# Shaping a Nanobody Against a Bacterial DUF6884 Protein

The surface in question is a stretch of helix rich in alanine and glutamate, together with the loop that follows it and the chain's N-terminus. It belongs to our target, a bacterial DUF6884 domain-containing protein.

Target: MSERVLFVSCVGKKRARACPAKDIYESAWFLKARVFAERTGLPWYILSAEHGLLHPDTVIAPYEKTLNTMGVRDRRAWAERVAAEIAAELPVLKHATILAGDRYRDFLTPMLQAQGVQVDVPMQGLRIGEQLRWLDRHH

Starting nanobody: QVQLVESGGGLVQAEGSLRLSCLVSGDISNAIAEGWYRQAPGKQREFVARINFRGNTAYADSVRGRFTISKDNSKKTLYLQMGSLQPEDTAVYYCRLNGAKSYWGQGTQVTVSS

Here is the predicted structure of the unmutated complex.
């Protein structure tokens, strides 16, 4: 069981049919982030607005929910749920790399740090075009 | 409220086997995972095994292949089957239920003699 993992969030259009979670997101950003995550050889998980902590091989149906339309209370509650799921599912986790926007990581990051997890955000502060370029250079 | 009661600990010879049980009572509808942890004298408590709400299992590297976690939902009981026991497996074993809150049992002593 790995002490190091990656977490990837995604927003935007999804495929119309149920499929493994890693295959349902259609954005260029997600496709590049998936390639990056898979090339590390580390386990990686999706941070889903609907499903919380989501294994990339889990078959899911398309959904519309996004943190982008949630208020502060709902985003905090989502982060509490995800932090609890991470602690339960990944009990030996010591280091997490997060590829996610501010709304997905702002409440979650300090909650993971409170669990003793070191959190790295390699694209922090980058605009979307810079993030796409970063993902292209590091695969 | 949730209560966890471990049983099945004791003294066993090296290479022996032991099965721990954890009886779970209370409302567990929000449980994410159930697991076993252990603490040897003078050491920090460490993860042993967990089974999540979908039935997927995970093990610490030190016990993989020797220990098996399982549950019987009809009996509300979590099990840890321990095989090929060695003296370094000597510890107090705790069951844990993880959900919105985390709950622990009182612990059961396992002692493996040479």
């Amino acid at each position: 069981m790995s002490e190091r993992v990656l977490f990837v969030s995604c927003v935007g259009k999804k495929r119309a049919r149920a499929c493994p979670a890693k295959d349902i997101y259609e954005s260029a950003w997600f496709l590049k982030a998936r390639v990056f995550a898979e090339r590390t050889g580390l386990p990686w998980y999706i941070l889903s607005a609907e499903h919380g902590l989501l294994h990339p091989d889990t078959v899911i149906a398309p959904y519309e929910k996004t943190l982008n339309t949630m208020g502060v209370r709902d985003r905090r509650a989502w982060a509490e749920r995800v932090a609890a799921e991470i602690a339960a599912e990944l009990p030996v986790l010591k280091h997490a790399t997060i590829l996610a926007g501010d709304r997905y990581r702002d409440f979650l990051t300090p909650m993971l740090q409170a669990q003793g997890v070191q959190v790295d955000v390699p694209m922090q502060g980058l605009r979307i075009g810079e993030q796409l370029r970063w993902l292209d250079r590091h695969h | 409220q949730v209560q966890l009661v471990e049983s099945g600990g004791g003294l066993v010879q090296a290479e022996g086997s032991l099965r721990l049980s954890c009886l779970v009572s209370g409302d567990i509808s929000n449980a994410i995972a159930e697991g076993w942890y252990r603490q040897a004298p003078g050491k920090q408590r460490e993860f042993v095994a967990r089974i999540n709400f979908r039935g997927n299992t995970a093990y610490a590297d030190s016990v993989r292949g020797r220990f098996t976690i399982s549950k019987d939902n009809s009996k509300k009981t979590l099990y840890l089957q321990m095989g090929s026991l060695q003296p370094e497996d000597t510890a107090v074993y705790y069951c844990r239920l993880n959900g919105a809150k985390s709950y622990w049992g009182q612990g059961t002593q396992v002692t493996v003699s040479s």

Every structure here is modelled, and every binding effect is predicted from those models rather than measured. Numbering runs sequentially along each chain, without an antibody scheme. Each round alters the current lead, beginning with a nanobody that cannot be placed reliably on the target.

## Round 1

What does T57→I + N98→I + G99→R do, with one change in CDR2 and two in CDR3?

Result: It is expected to enhance affinity greatly, and becomes the current lead. A defined pose appears, with I98 resting on target A84, A87 and A88. R99 only grazes target A84, and I57 has no lasting contact. Alanines leave a shallow nonpolar surface that plausibly suits isoleucine better than asparagine, though no change is tested alone.

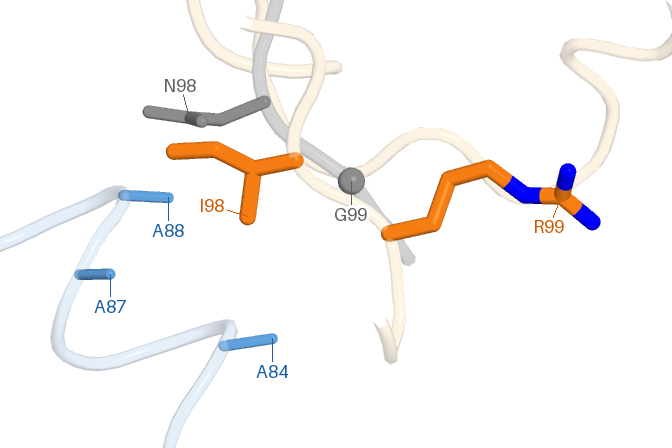
N98→I + G99→R beside target A84, A87 and A88, with old side chains gray, new ones orange and target residues blue. Only one of the repeated predictions is pictured each time, with dashes for its possible hydrogen bonds; the text counts only contacts that most of the models share.

## Round 2

How does I32→L + A33→K + A100→L fare?

Result: Predicted affinity falls sharply, so the lead stays. Previously, I32 lay against target A84, A33 met A88, and A100 skimmed E80 and A84. Now no reliable pose emerges. A long, charged lysine may fit poorly where two alanines met.

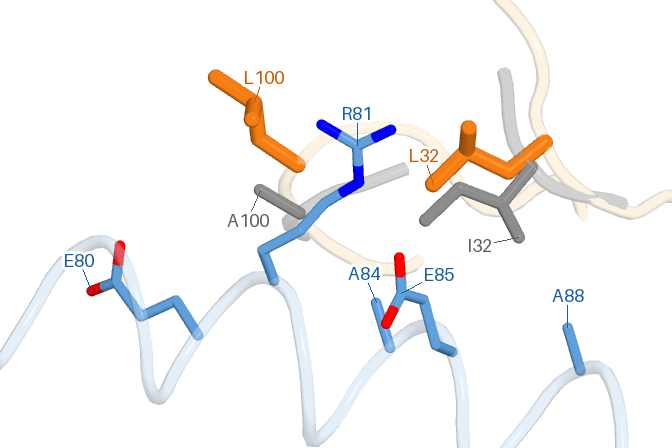
I32→L + A100→L, laid onto the earlier pose, near target E80, A84, E85 and A88.

## Round 3

R50→K + A100→M keeps a positive charge and lengthens a CDR3 side chain. What follows?

Result: The pair is expected to hurt badly and is dropped. The lead's R50 hydrogen-bonds to the backbone of target A88 and forms a salt bridge with E89; the variant has no dependable placement. Lysine may be unable to replace arginine's broad array of hydrogen-bond donors, although M100 could contribute.

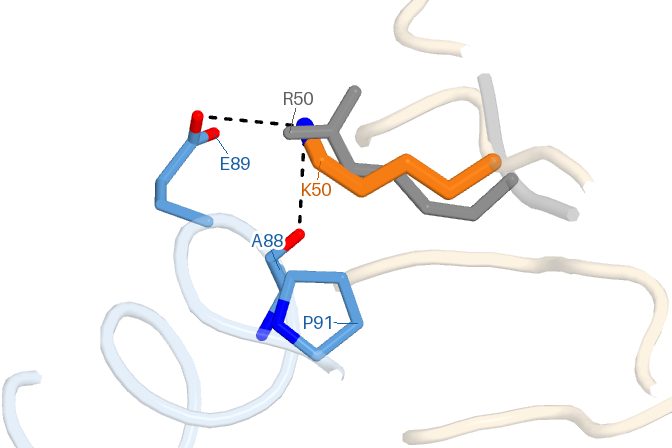
R50→K beside target A88, E89 and P91.

## Round 4

What happens when CDR3 takes I98→V + R99→V + A100→M?

Result: A large loss of affinity is expected, and the lead stands. The pose becomes uncertain. Positions 99 and 100 had only glancing contacts, so one possibility is that the shorter V98 cannot cover target A84, A87 and A88 as isoleucine did.

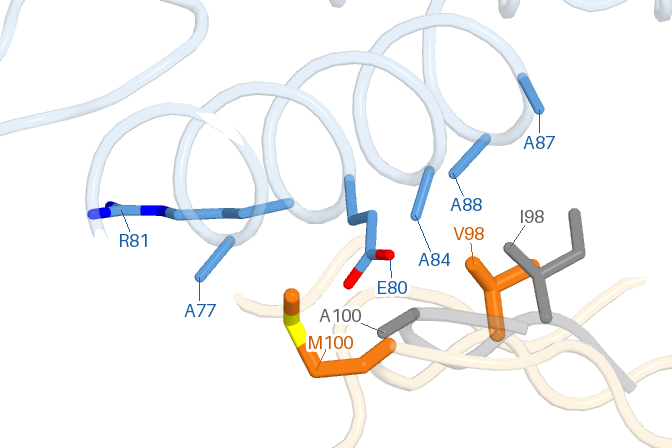
I98→V + A100→M near target E80, A84, A87 and A88.

## Round 5

Where does I32→A + I98→S + A100→N take the design?

Result: This set is expected to reduce affinity severely and is left behind. No convincing pose remains. Both isoleucines leaned on target A84, so replacing them with alanine and polar serine probably strips away much of the helix's nonpolar cover.

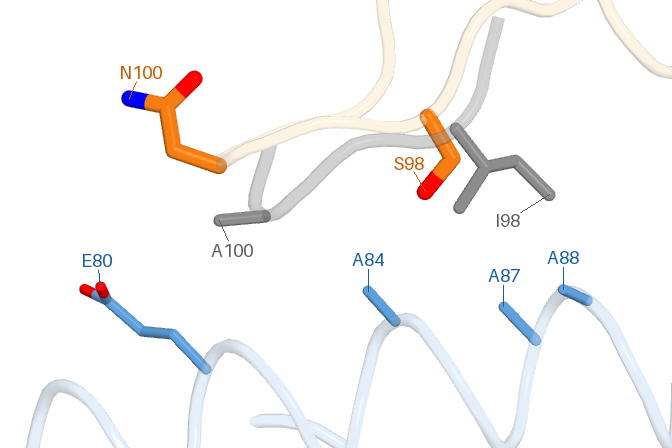
I98→S + A100→N, laid onto the earlier pose, with target E80, A84, A87 and A88.

## Round 6

Turning to CDR2, what of N56→E + A58→I?

Result: It is expected to help, and both changes enter the lead. A58 touched target M1, whereas I58 also reaches P91. Position 56 has no persistent partner before or after. Elsewhere, A100 settles against target E80, while A33 loses target A88, framework F47 loses M1, and N52 loses its hydrogen bond to E89. These mixed shifts do not clearly explain the gain.

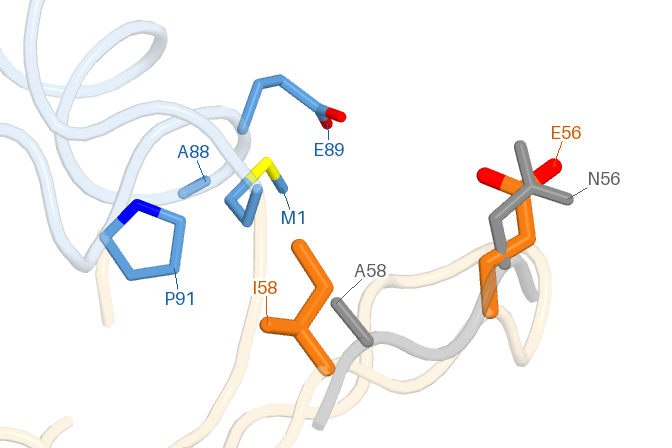
A58→I + N56→E with target M1, A88, E89 and P91.

## Round 7

What would you predict for I32→L + F53→S + I58→A?

Result: Affinity is expected to improve, making this the current lead. L32 lies against target A84 and E85 as I32 did, position 53 still lacks a stable contact, and A58 keeps target M1 but gives up P91. Meanwhile, A33 regains target A88, N52 again bonds to E89, and R50 adds a bond to E89's backbone, as A100 eases off E80. The added hydrogen bonds may outweigh the lost packing.

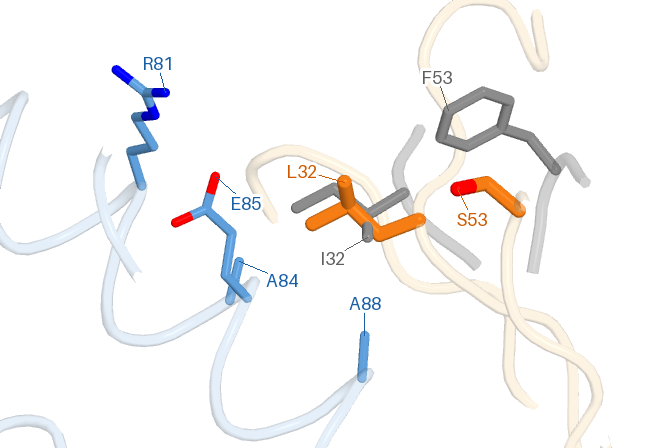
I32→L + F53→S with target R81, A84, E85 and A88.

## Round 8

How does the design respond to I28→T + R99→S?

Result: Little difference is expected, and the lead is retained. Neither residue at 28 engages the target consistently, and S99 brushes target A84 just as arginine did. Arginine's charge therefore seems dispensable here.

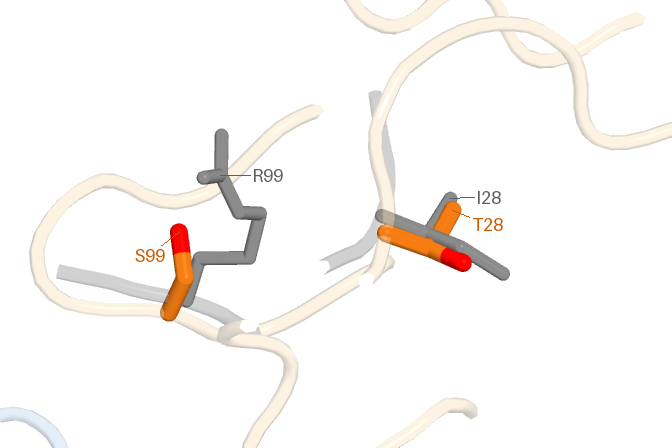
R99→S + I28→T, with no target residue near enough to draw.

## Round 9

What comes of R50→Q + R54→K + A100→G?

Result: It is expected to hurt considerably and is set aside. In the lead, R50 bonds to the backbone of target A88 and E89 and rests on P91, while R54 forms a salt bridge with E89. The variant sits differently: Q50 bonds to the backbone of target D57 and V59, K54 pairs with target E50, and G100's backbone bonds to target E89. These new contacts apparently cannot repay the loss of the arginine network.

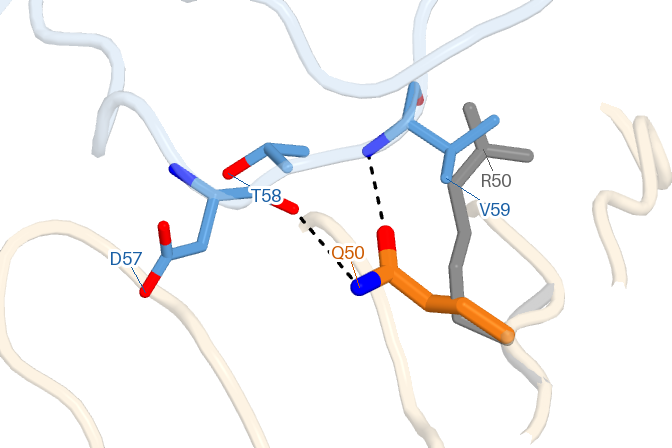
R50→Q beside target D57, T58 and V59, with the old binder laid onto the new pose.

## Round 10

And L32→F + A33→Y + R50→N, which brings two aromatic rings into CDR1?

Result: Much weaker binding is predicted, so the lead holds. Again the pose differs. F32 merely grazes target E89, Y33 bonds to target H51 and touches L54 and T58, and N50 bonds to the backbone of target V59. The rings may be too bulky for the helix face that L32 and A33 occupied, and R50's original bonds are gone too.

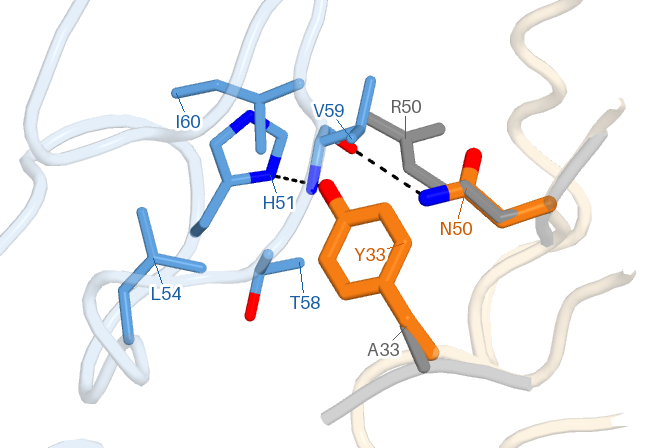
A33→Y + R50→N near target H51, L54, T58 and V59, with the old binder laid onto the new pose.

## Round 11

What is the effect of L32→Q + R54→S?

Result: Expected affinity drops steeply, and neither change is kept. The binder can no longer be placed with confidence. Serine cannot reproduce R54's salt bridge to target E89, and polar glutamine probably suits target A84 less well than leucine does.

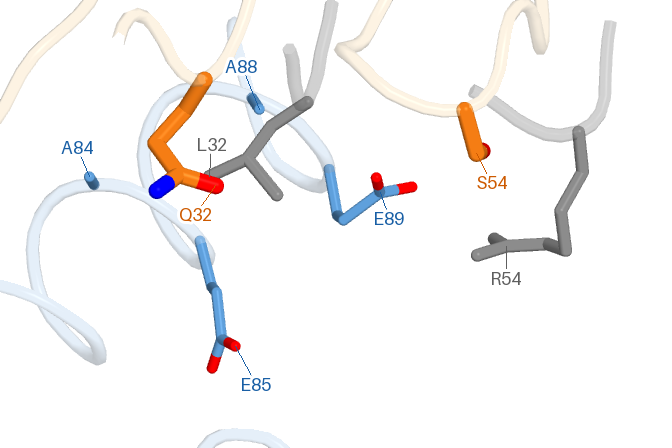
L32→Q + R54→S with target A84, E85, A88 and E89.

## Round 12

How about A33→V + N52→G + R54→L?

Result: Together these are expected to reduce affinity greatly; the lead remains. No trustworthy pose is found. Glycine and leucine can supply neither N52's hydrogen bond nor R54's salt bridge to target E89, and valine may crowd target A88.

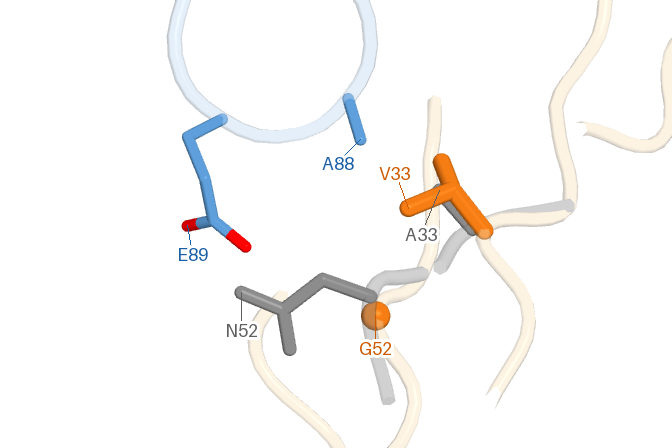
A33→V + N52→G, laid onto the earlier pose, beside target A88 and E89.

## Round 13

E56→N + R99→S + A100→R rearranges the binder's charges. To what effect?

Result: Predicted affinity is essentially unchanged, as is the lead. N56 removes a negative charge near target E89, S99 still skims A84, and R100 adds a faint touch on R81 to those on E80 and A84. The contacts do not explain why relieving the like-charge pairing brings no net gain.

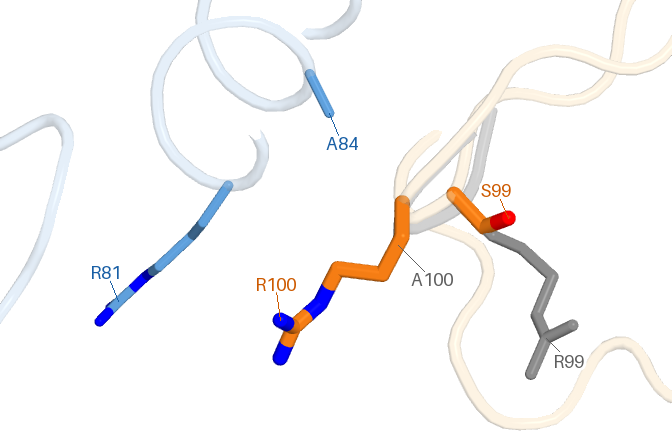
A100→R + R99→S near target R81 and A84.

## Round 14

What should we expect from R50→H + A58→I?

Result: The combination is expected to hurt greatly and is discarded. The pose shifts, and H50 only brushes target A87, A88 and P91, without arginine's backbone bonds. I58 reaches target M1 and P91 as it did in an earlier lead, which makes histidine the likelier cause.

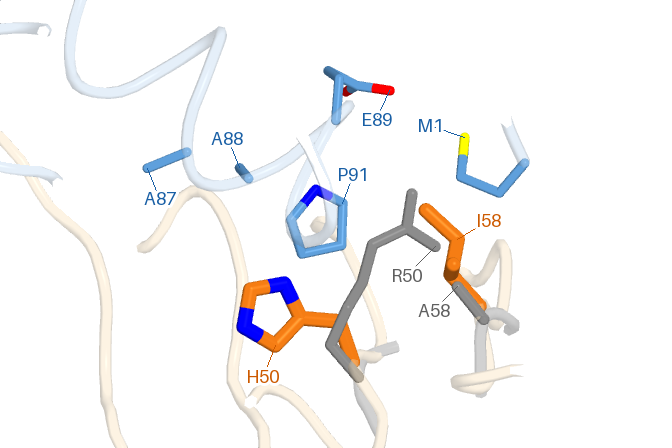
R50→H + A58→I with target M1, A87, A88, E89 and P91.

## Round 15

How does A31→V + R99→S + A100→R compare?

Result: It is expected to be roughly neutral, and the lead stays. Position 31 finds no regular partner either way, while S99 and R100 touch target A84 only lightly, like their predecessors. All three probably lie at the rim of the interface.

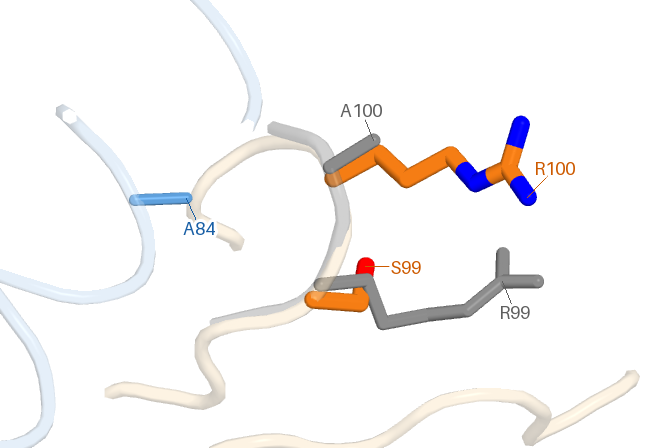
A100→R + R99→S beside target A84.

## What does this target want?

The best design comes from round 7. It carries I32→L + F53→S + N56→E + T57→I + N98→I + G99→R, has a confidently modelled interface, and is predicted to bind far better than the start.

Final nanobody: QVQLVESGGGLVQAEGSLRLSCLVSGDISNALAEGWYRQAPGKQREFVARINSRGEIAYADSVRGRFTISKDNSKKTLYLQMGSLQPEDTAVYYCRLIRAKSYWGQGTQVTVSS

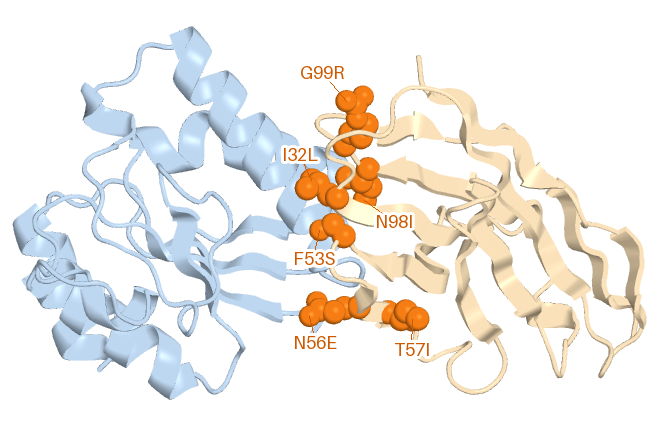
The final complex, with the target pale blue, the binder pale orange and side chains that differ from the start as orange spheres.

Along the helix, the predictions favor aliphatic side chains: isoleucine at binder position 98 over target A84, A87 and A88, leucine or isoleucine at 32 against A84 and E85, and a small alanine at 33 facing A88.

At the helix's end, they favor hydrogen-bond donors and positive charge. Binder R50 holds the backbone of target A88 and E89, while N52 and R54 also converge on E89. Beyond them, binder F47 covers target P91 and V92, and A58 meets target M1. Binder positions 28, 31, 56 and 99 appear tolerant, and 100 accepts alanine or arginine.

Because the changes come in groups, each position's role remains an inference. Still, the predictions argue against replacing R50, even with lysine, removing the partners of target E89, enlarging 33, shortening 98, or making 32 or 98 polar.